# Mutating a minibinder against a DUF3892 protein

The target is a DUF3892 domain-containing protein from Bacteroidota.

Target sequence: MAEYRISGIWKNSDGIITHYAVHLRTKNADGKSYTIDKAVKMTKAAAVELLQKPSNTAKTYLWDYAAASWFAGGDVHVVAGNQSFLRTTHDGTVRDNLLHLINYRYIY

Starting binder: QYTSEEELELFGFVQSAIAARGNARLLFEKAKKMGITVELLERMIEILKEKEREGFKQVIAIIKVFEKTLELLKNQ

Here is the predicted structure of the unmutated complex.
Amino acid sequence: MAEYRISGIWKNSDGIITHYAVHLRTKNADGKSYTIDKAVKMTKAAAVELLQKPSNTAKTYLWDYAAASWFAGGDVHVVAGNQSFLRTTHDGTVRDNLLHLINYRYIY
Amino acid sequence: QYTSEEELELFGFVQSAIAARGNARLLFEKAKKMGITVELLERMIEILKEKEREGFKQVIAIIKVFEKTLELLKNQ
């Protein structure tokens, strides 16, 4: 049973997401706080496989420009298809806001 | 070498620099509003320089913008 945050993406020259920046979120020994690990650069296929497991959950992780801090966004889930991919859902609506995540190619 | 918290702070400010289209004056004004300190920005630059040494050459442009922003913060 693992909990993740997705903070960023890599895209190819055609604008297609190729990788996600995936962080493990771990409850600390005090049972009251959490640690967000460093990003792991996961291929889209690896991230899809990870989140197909029902015990694994993920949310987006977003930068609040005003607060200068990160906050958890909507739940991330797998959408099955010709090639499976990840999407978010917010307040009972479906939105694809993963394309709006930070493009990590500038720093990885 | 750096914590996940430091990494996330850096990534957030890089996003701010991209939104400013590399304009150091605009980024400086955002940094003031966000409460970004000289010490924090120096630390961010240090991390970016380590990434450059690791071969991530695209950070060079970001380092230049951050260094100009740092100069503005120090001189206010």
């Amino acid at each position: 049973m693992a909990e993740y945050r997705i903070s960023g993406i890599w895209k190819n020259s055609d604008g297609i997401i190729t990788h996600y920046a995936v962080h493990l979120r771990t409850k600390n020994a005090d049972g009251k706080s959490y640690t967000i690990d460093k990003a792991v650069k996961m291929t889209k296929a690896a991230a899809v496989e990870l989140l197909q497991k029902p015990s694994n959950t993920a949310k987006t992780y977003l930068w609040d420009y005003a607060a200068a801090s990160w906050f958890a966004g909507g739940d991330v889930h797998v959408v099955a298809g010709n090639q499976s991919f990840l999407r978010t859902t917010h307040d009972g609506t479906v939105r694809d806001n993963l394309l709006h995540l930070i493009n990590y190619r500038y720093i990885y | 070498q750096y914590t996940s918290e430091e990494e996330l702070e850096l990534f957030g400010f890089v996003q701010s620099a991209i939104a400013a289209r590399g304009n150091a004056r605009l980024l400086f004004e955002k940094a003031k509003k966000m409460g970004i300190t000289v010490e924090l920005l120096e630390r961010m630059i240090e991390i970016l320089k380590e990434k450059e040494r690791e071969g991530f050459k695209q950070v060079i442009a970001i380092i230049k913008v951050f260094e100009k922003t740092l100069e503005l913060l120090k001189n206010q």

All structures and binding changes here come from a model's predictions for each variant, not from measurement.

1. What do p.Tyr2Phe and p.Lys51Arg do to the starting binder? Result: The mutant is predicted to bind more tightly, and both mutations carry forward. In binder helix 3, Lys51 rests against target Ile107; Arg51 also hydrogen-bonds to that residue's backbone and reaches target Tyr106. Binder Phe2 keeps a backbone hydrogen bond to target Lys38 but loses the packing there. Arginine's longer reach may explain the gain, though neither mutation is tested alone.

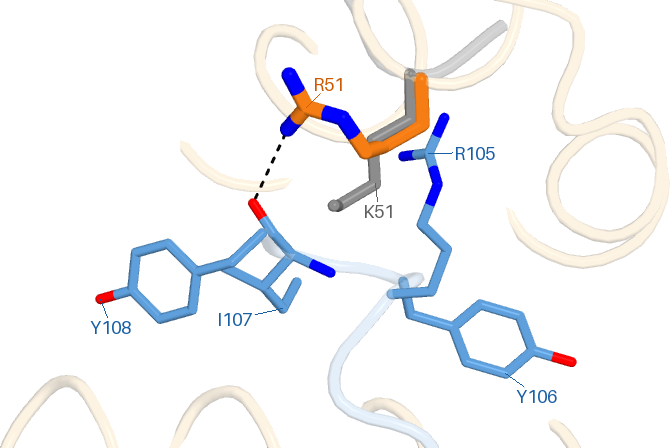
The p.Lys51Arg site, with the old binder overlaid on the new pose, shows the old side chain in gray, the new in orange and target Arg105 to Tyr108 in blue. Throughout, dashed lines are the polar contacts of just the one model drawn; the text counts only contacts that most of the models share.

2. How does the best design so far respond to p.Ser16Leu and p.Met34Ile? Result: It is predicted to bind much more weakly, and both are dropped. Binder Ser16 hydrogen-bonds to target Trp63, while Met34, in helix 2, lies against target Trp63 and Ala68. The mutant cannot be placed reliably, but leucine lacks the hydroxyl, and branched isoleucine may fit less well than flexible methionine.

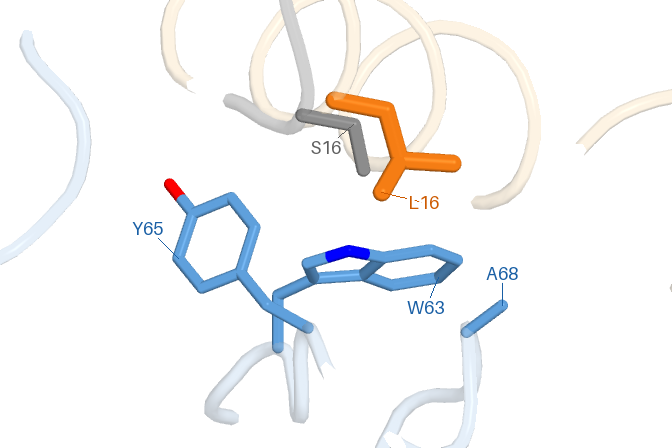
The p.Ser16Leu site is shown with target Trp63, Tyr65 and Ala68.

3. What follows from p.Glu7Trp and p.Ala19Tyr in helix 1? Result: Much weaker binding is predicted, so neither is kept. Binder Trp7 still touches target Lys38 and Tyr108, but loses glutamate's hydrogen bonds to Tyr108 and the backbone of target Ala39. Binder position 19 contacts target Tyr65 either way, making position 7 the likelier cause.

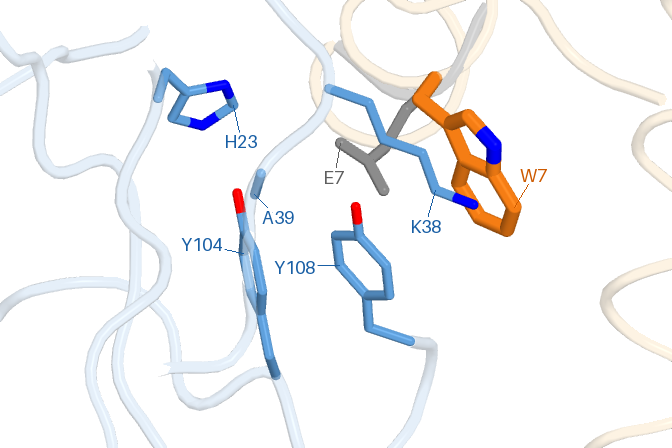
Target Lys38, Ala39 and Tyr108 appear around p.Glu7Trp.

4. What if helix 1 takes p.Phe11His and p.Phe13Asp? Result: This mutant is predicted to bind far more weakly and is set aside. Binder Phe11 sits among target Trp70, Ile102, Tyr104, Ile107 and Tyr108, whereas Phe13 only grazes target Trp63. No dependable complex emerges. Polar histidine plausibly suits that hydrophobic patch poorly, although the aspartate may also contribute.

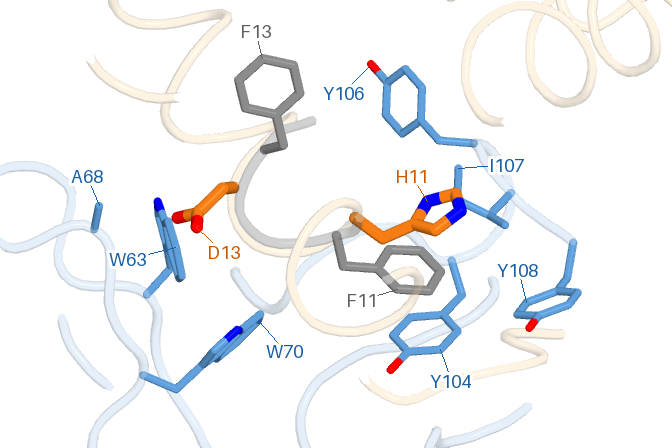
Overlaid on the earlier pose, p.Phe11His and p.Phe13Asp appear with target Trp63, Trp70, Tyr104 and Tyr108.

5. How do p.Ser4Ala and p.Phe11Tyr fare? Result: Predicted binding is weaker, and the best design so far stands. Binder Ala4 stays against target Asp37 and Lys38 but lacks serine's hydrogen bond to the target Ile36 backbone. Binder Tyr11 gains a hydrogen bond to target Tyr108 and loses contact with Ile102. Either the removed hydroxyl or the added one could be responsible.

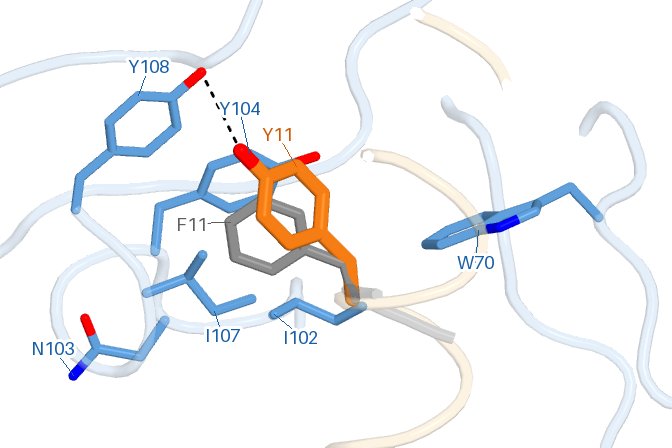
The p.Phe11Tyr site is drawn with target Trp70, Ile102, Tyr104 and Tyr108.

6. What is the effect of p.Glu9Asp with p.Val14Glu? Result: The binder is predicted to bind much more weakly, and the pair is discarded. Binder Glu9 only brushes target Trp70, while Val14 meets target Tyr106. The mutant's placement is uncertain, but burying a charge where valine sat could be costly.

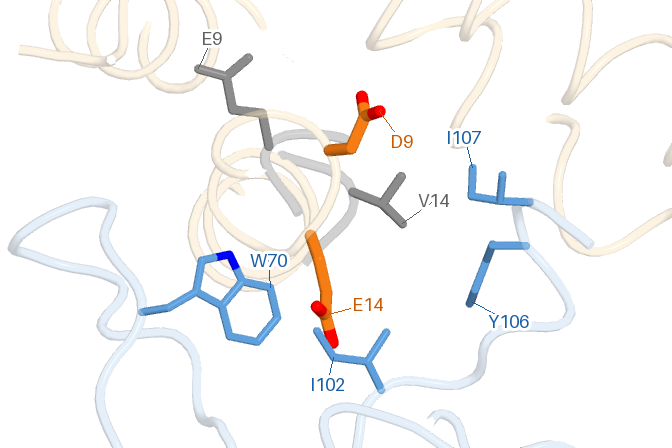
On the earlier pose, p.Val14Glu and p.Glu9Asp are shown with target Trp70, Tyr106 and Ile107.

7. What happens with p.Gln58Thr and p.Val59Ile in helix 4? Result: Tighter binding is predicted, making this the best design so far. Binder Thr58 retains the contact with target Tyr106, while Ile59 touches that ring more lightly than valine did. Binder Val14 moves its contact from target Tyr106 to Ile107, and binder Leu10 and Phe11 lose some packing. These contacts do not readily explain the gain.

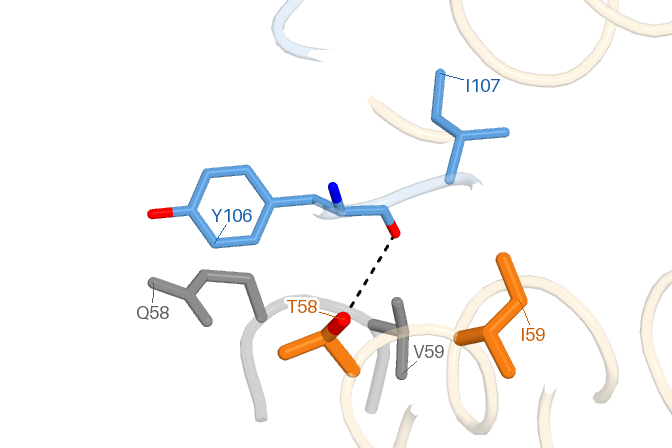
Target Tyr106 and Ile107 are shown beside p.Val59Ile and p.Gln58Thr.

8. How do p.Leu48Met and p.Arg51Leu in helix 3 compare? Result: The mutant is predicted to bind far more weakly, and neither mutation stays. Binder Leu48 skims target Ile107, but Met48 finds no lasting partner. Binder Arg51, lying against target Tyr108 at this stage, gives way to a leucine against Ile107. Losing a long, charged side chain may outweigh the new contacts that form elsewhere with target Arg105 and Tyr106.

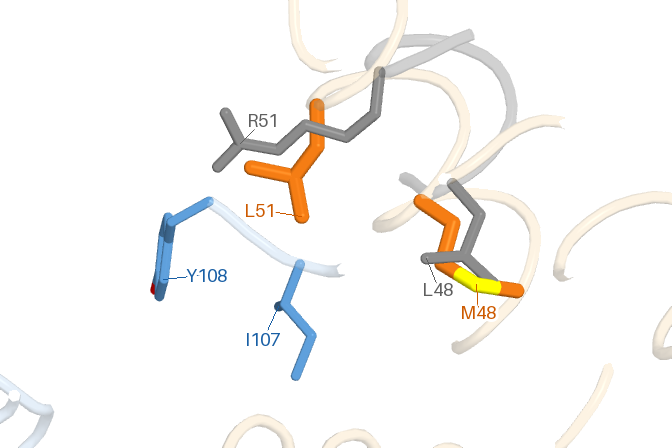
The p.Arg51Leu and p.Leu48Met sites appear with target Ile107 and Tyr108.

9. What comes of combining p.Leu8Trp and p.Arg51Tyr? Result: Predicted binding falls sharply, and both are left behind. Binder Leu8 nestles among target Ile36, Tyr61 and Trp70, where tryptophan may be too bulky. Binder Arg51, next to target Tyr108, is also replaced again. With no trustworthy pose, the two effects cannot be separated.

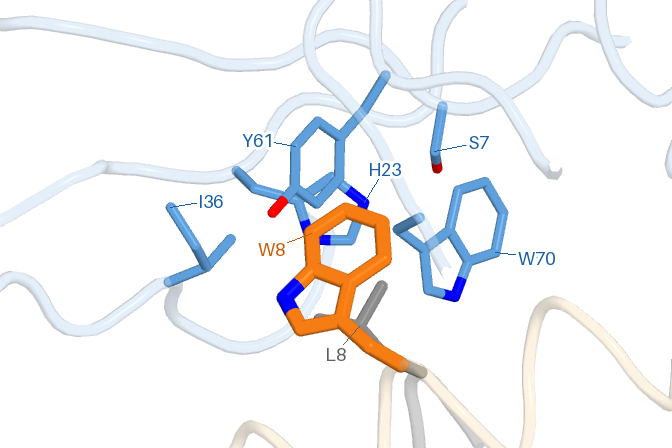
The p.Leu8Trp site is shown among target Ile36, Tyr61 and Trp70.

10. What does p.Glu7Val do alone? Result: The design is predicted to bind much more weakly, so glutamate stays. Binder Glu7 lies along target Lys38 and hydrogen-bonds to the Ala39 backbone. The mutant has no reliable modelled position, but valine's side chain can neither accept that bond nor complement the lysine's charge.

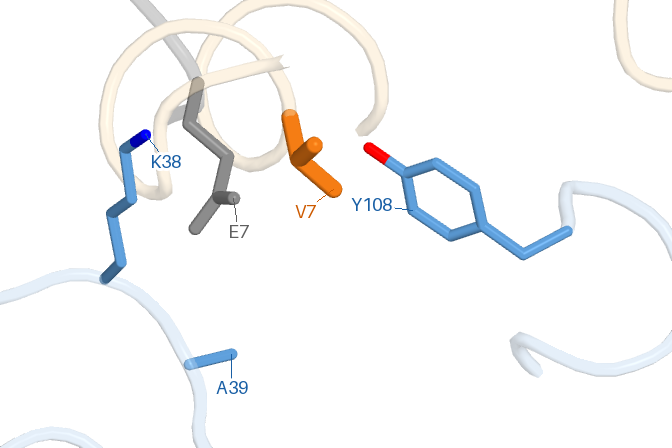
Laid onto the earlier pose, p.Glu7Val appears with target Lys38, Ala39 and Tyr108.

11. How does p.Gly12Trp in helix 1 affect binding? Result: A large weakening is predicted, and glycine is retained. The backbone of binder Gly12 hydrogen-bonds to target Trp63. Having no side chain probably lets the helix approach closely, which an indole ring would obstruct, though the mutant's pose is too uncertain to confirm this.

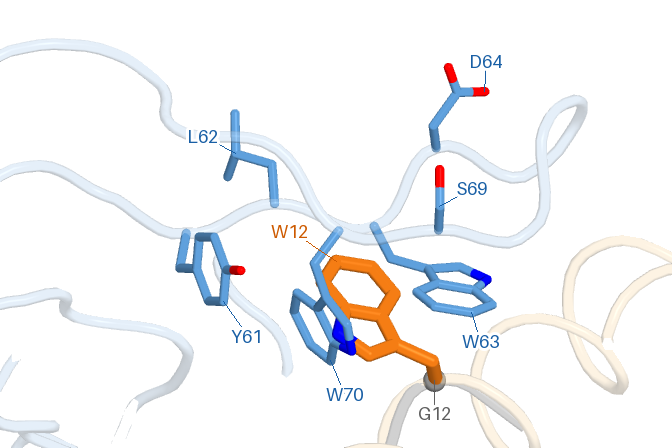
Target Tyr61, Trp63 and Trp70 are drawn around p.Gly12Trp.

12. What about p.Glu7Leu? Result: This mutant is predicted to bind far more weakly and is not kept. Binder Leu7 preserves the packing against target Lys38 but not the hydrogen bond to Ala39. The pose shifts, and binder Phe2 and Ser4 lose their hydrogen bonds to target Lys38 and Ile36, respectively. Glutamate thus appears to hold this end of the binder in register.

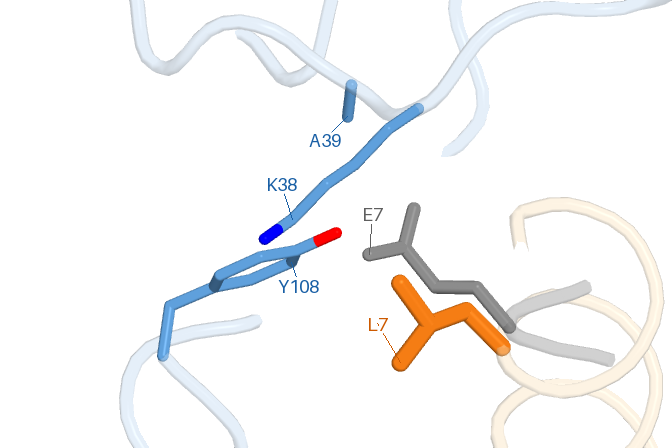
The p.Glu7Leu site is shown with target Lys38, Ala39 and Tyr108.

13. What does an aromatic ring do here, in p.Glu7Phe? Result: Much weaker binding is again predicted, leaving the best design so far unchanged. No convincing complex is modelled. Like tryptophan, valine and leucine, phenylalanine lacks the carboxylate that bonds to the target Ala39 backbone, suggesting that hydrophobic bulk cannot replace it.

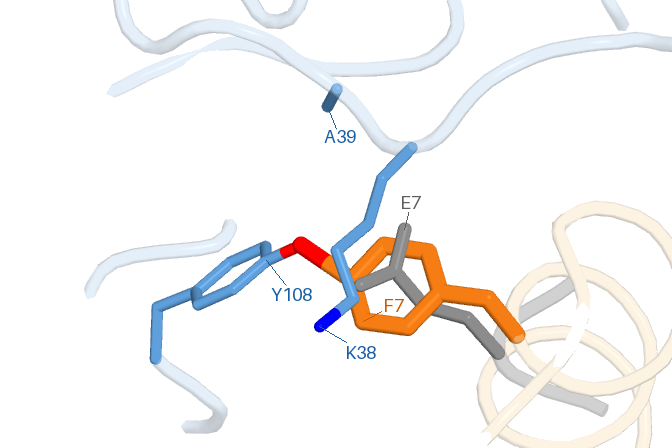
Target Lys38, Ala39 and Tyr108 appear beside p.Glu7Phe.

14. What does p.Leu10Tyr in helix 1 change? Result: The mutant is predicted to bind much more tightly and becomes the best design so far. Binder Leu10 has no consistent target partner, whereas Tyr10 lies against target Ile107 and Tyr108 and hydrogen-bonds to the Ile107 backbone. Binder Phe2 now meets target Tyr108, Leu48 meets target Ile107, and Arg51 switches from target Tyr108 to Tyr106. Tyrosine probably suits this site because its ring covers hydrophobic surface while its hydroxyl reaches the backbone.

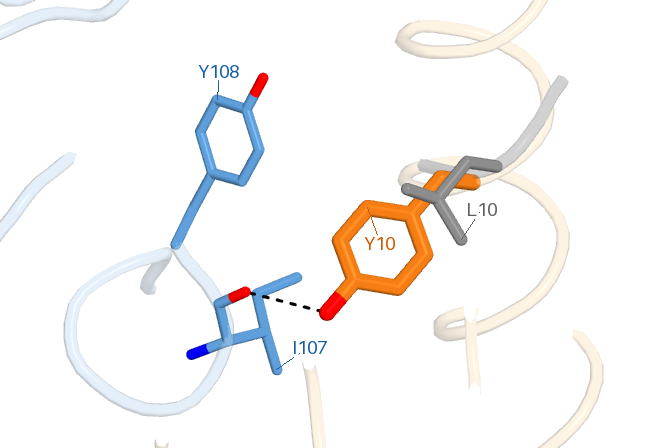
The p.Leu10Tyr site is drawn with target Ile107 and Tyr108.

15. How does p.Gln15Asn in helix 1 fare? Result: It is predicted to bind more weakly, so glutamine remains. Either side chain touches target Trp63, Tyr65 and Ile102, so the contacts leave the difference unexplained. The shorter asparagine may simply fill the space less well.

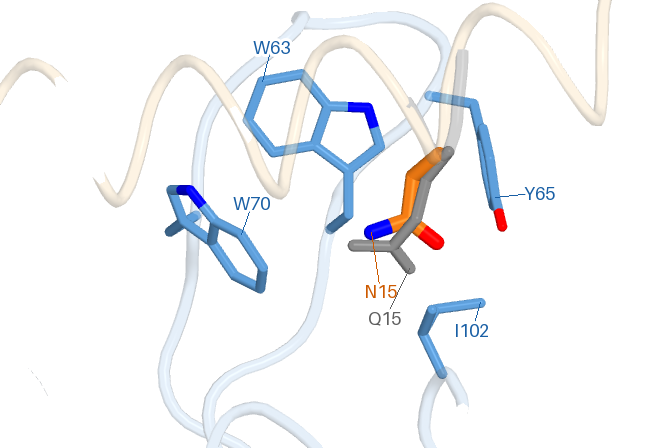
Target Trp63, Tyr65 and Ile102 are shown around p.Gln15Asn.

16. What follows from p.Phe11Arg with p.Ile59Pro? Result: Predicted binding is far weaker, and both are rejected. Binder Arg11 keeps phenylalanine's contacts with target Tyr104 and Tyr108 but loses Trp70, while Pro59 scarcely reaches isoleucine's partner, target Tyr106. Binder Glu7 also loses its hydrogen bond to target Tyr108. A charge among aromatic rings and a proline within helix 4 could each do harm.

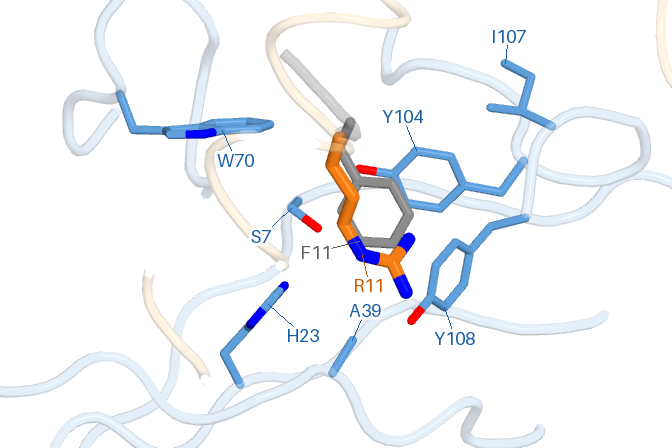
The p.Phe11Arg site appears with target Trp70, Tyr104 and Tyr108.

17. What do p.Phe11Leu and p.Val14Leu do together? Result: The mutant is predicted to bind more weakly, and neither is adopted. Binder Leu11 still meets target Trp70, Tyr104 and Tyr108, and Leu14 still meets target Ile107. However, binder Phe2 and Leu8 part from target Tyr108 and His23, respectively, and binder Ser4 loses its hydrogen bond to target Ile36. The altered shapes may seat helix 1 less well.

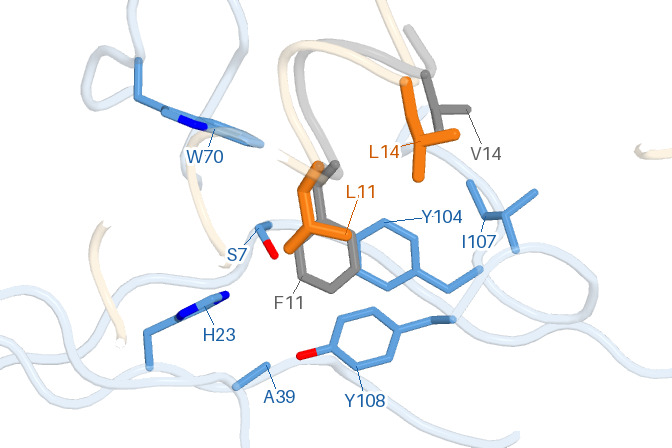
Target Trp70, Tyr104, Ile107 and Tyr108 are drawn with p.Phe11Leu and p.Val14Leu.

The best design overall is mutant 14, which carries p.Tyr2Phe, p.Leu10Tyr, p.Lys51Arg, p.Gln58Thr and p.Val59Ile. It is predicted to bind much more tightly than the starting binder, with a confidently modelled interface.

Final binder: QFTSEEELEYFGFVQSAIAARGNARLLFEKAKKMGITVELLERMIEILKEREREGFKTIIAIIKVFEKTLELLKNQ

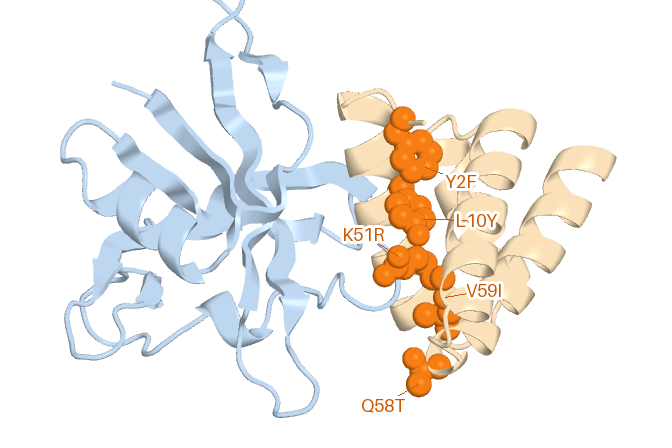
The whole final complex shows the target in pale blue, the binder in pale orange and the side chains that differ from the start as orange spheres.

For this target, the predictions favor an interface carried by binder helix 1, combining hydrophobic packing with hydrogen bonds to the target backbone. Single mutations give the clearest guidance: glutamate at position 7 beside target Lys38 and Ala39, tyrosine at 10 against target Ile107 and Tyr108, glycine at 12 next to target Trp63, and glutamine rather than asparagine at 15.

Paired mutations support, less directly, binder Ser4 and Ser16 for hydrogen bonding, and Leu8, Phe11, Val14 and Met34 for nonpolar packing. They also favor binder Phe2 near target Lys38, and Arg51, Thr58 and Ile59 near the target loop bearing Tyr106. The predictions argue against hydrophobic replacements for binder Glu7 and bulk at 12, and more tentatively against bulk at 8, polar or charged residues at 11 and 14, uncharged residues at 51 and proline in helix 4.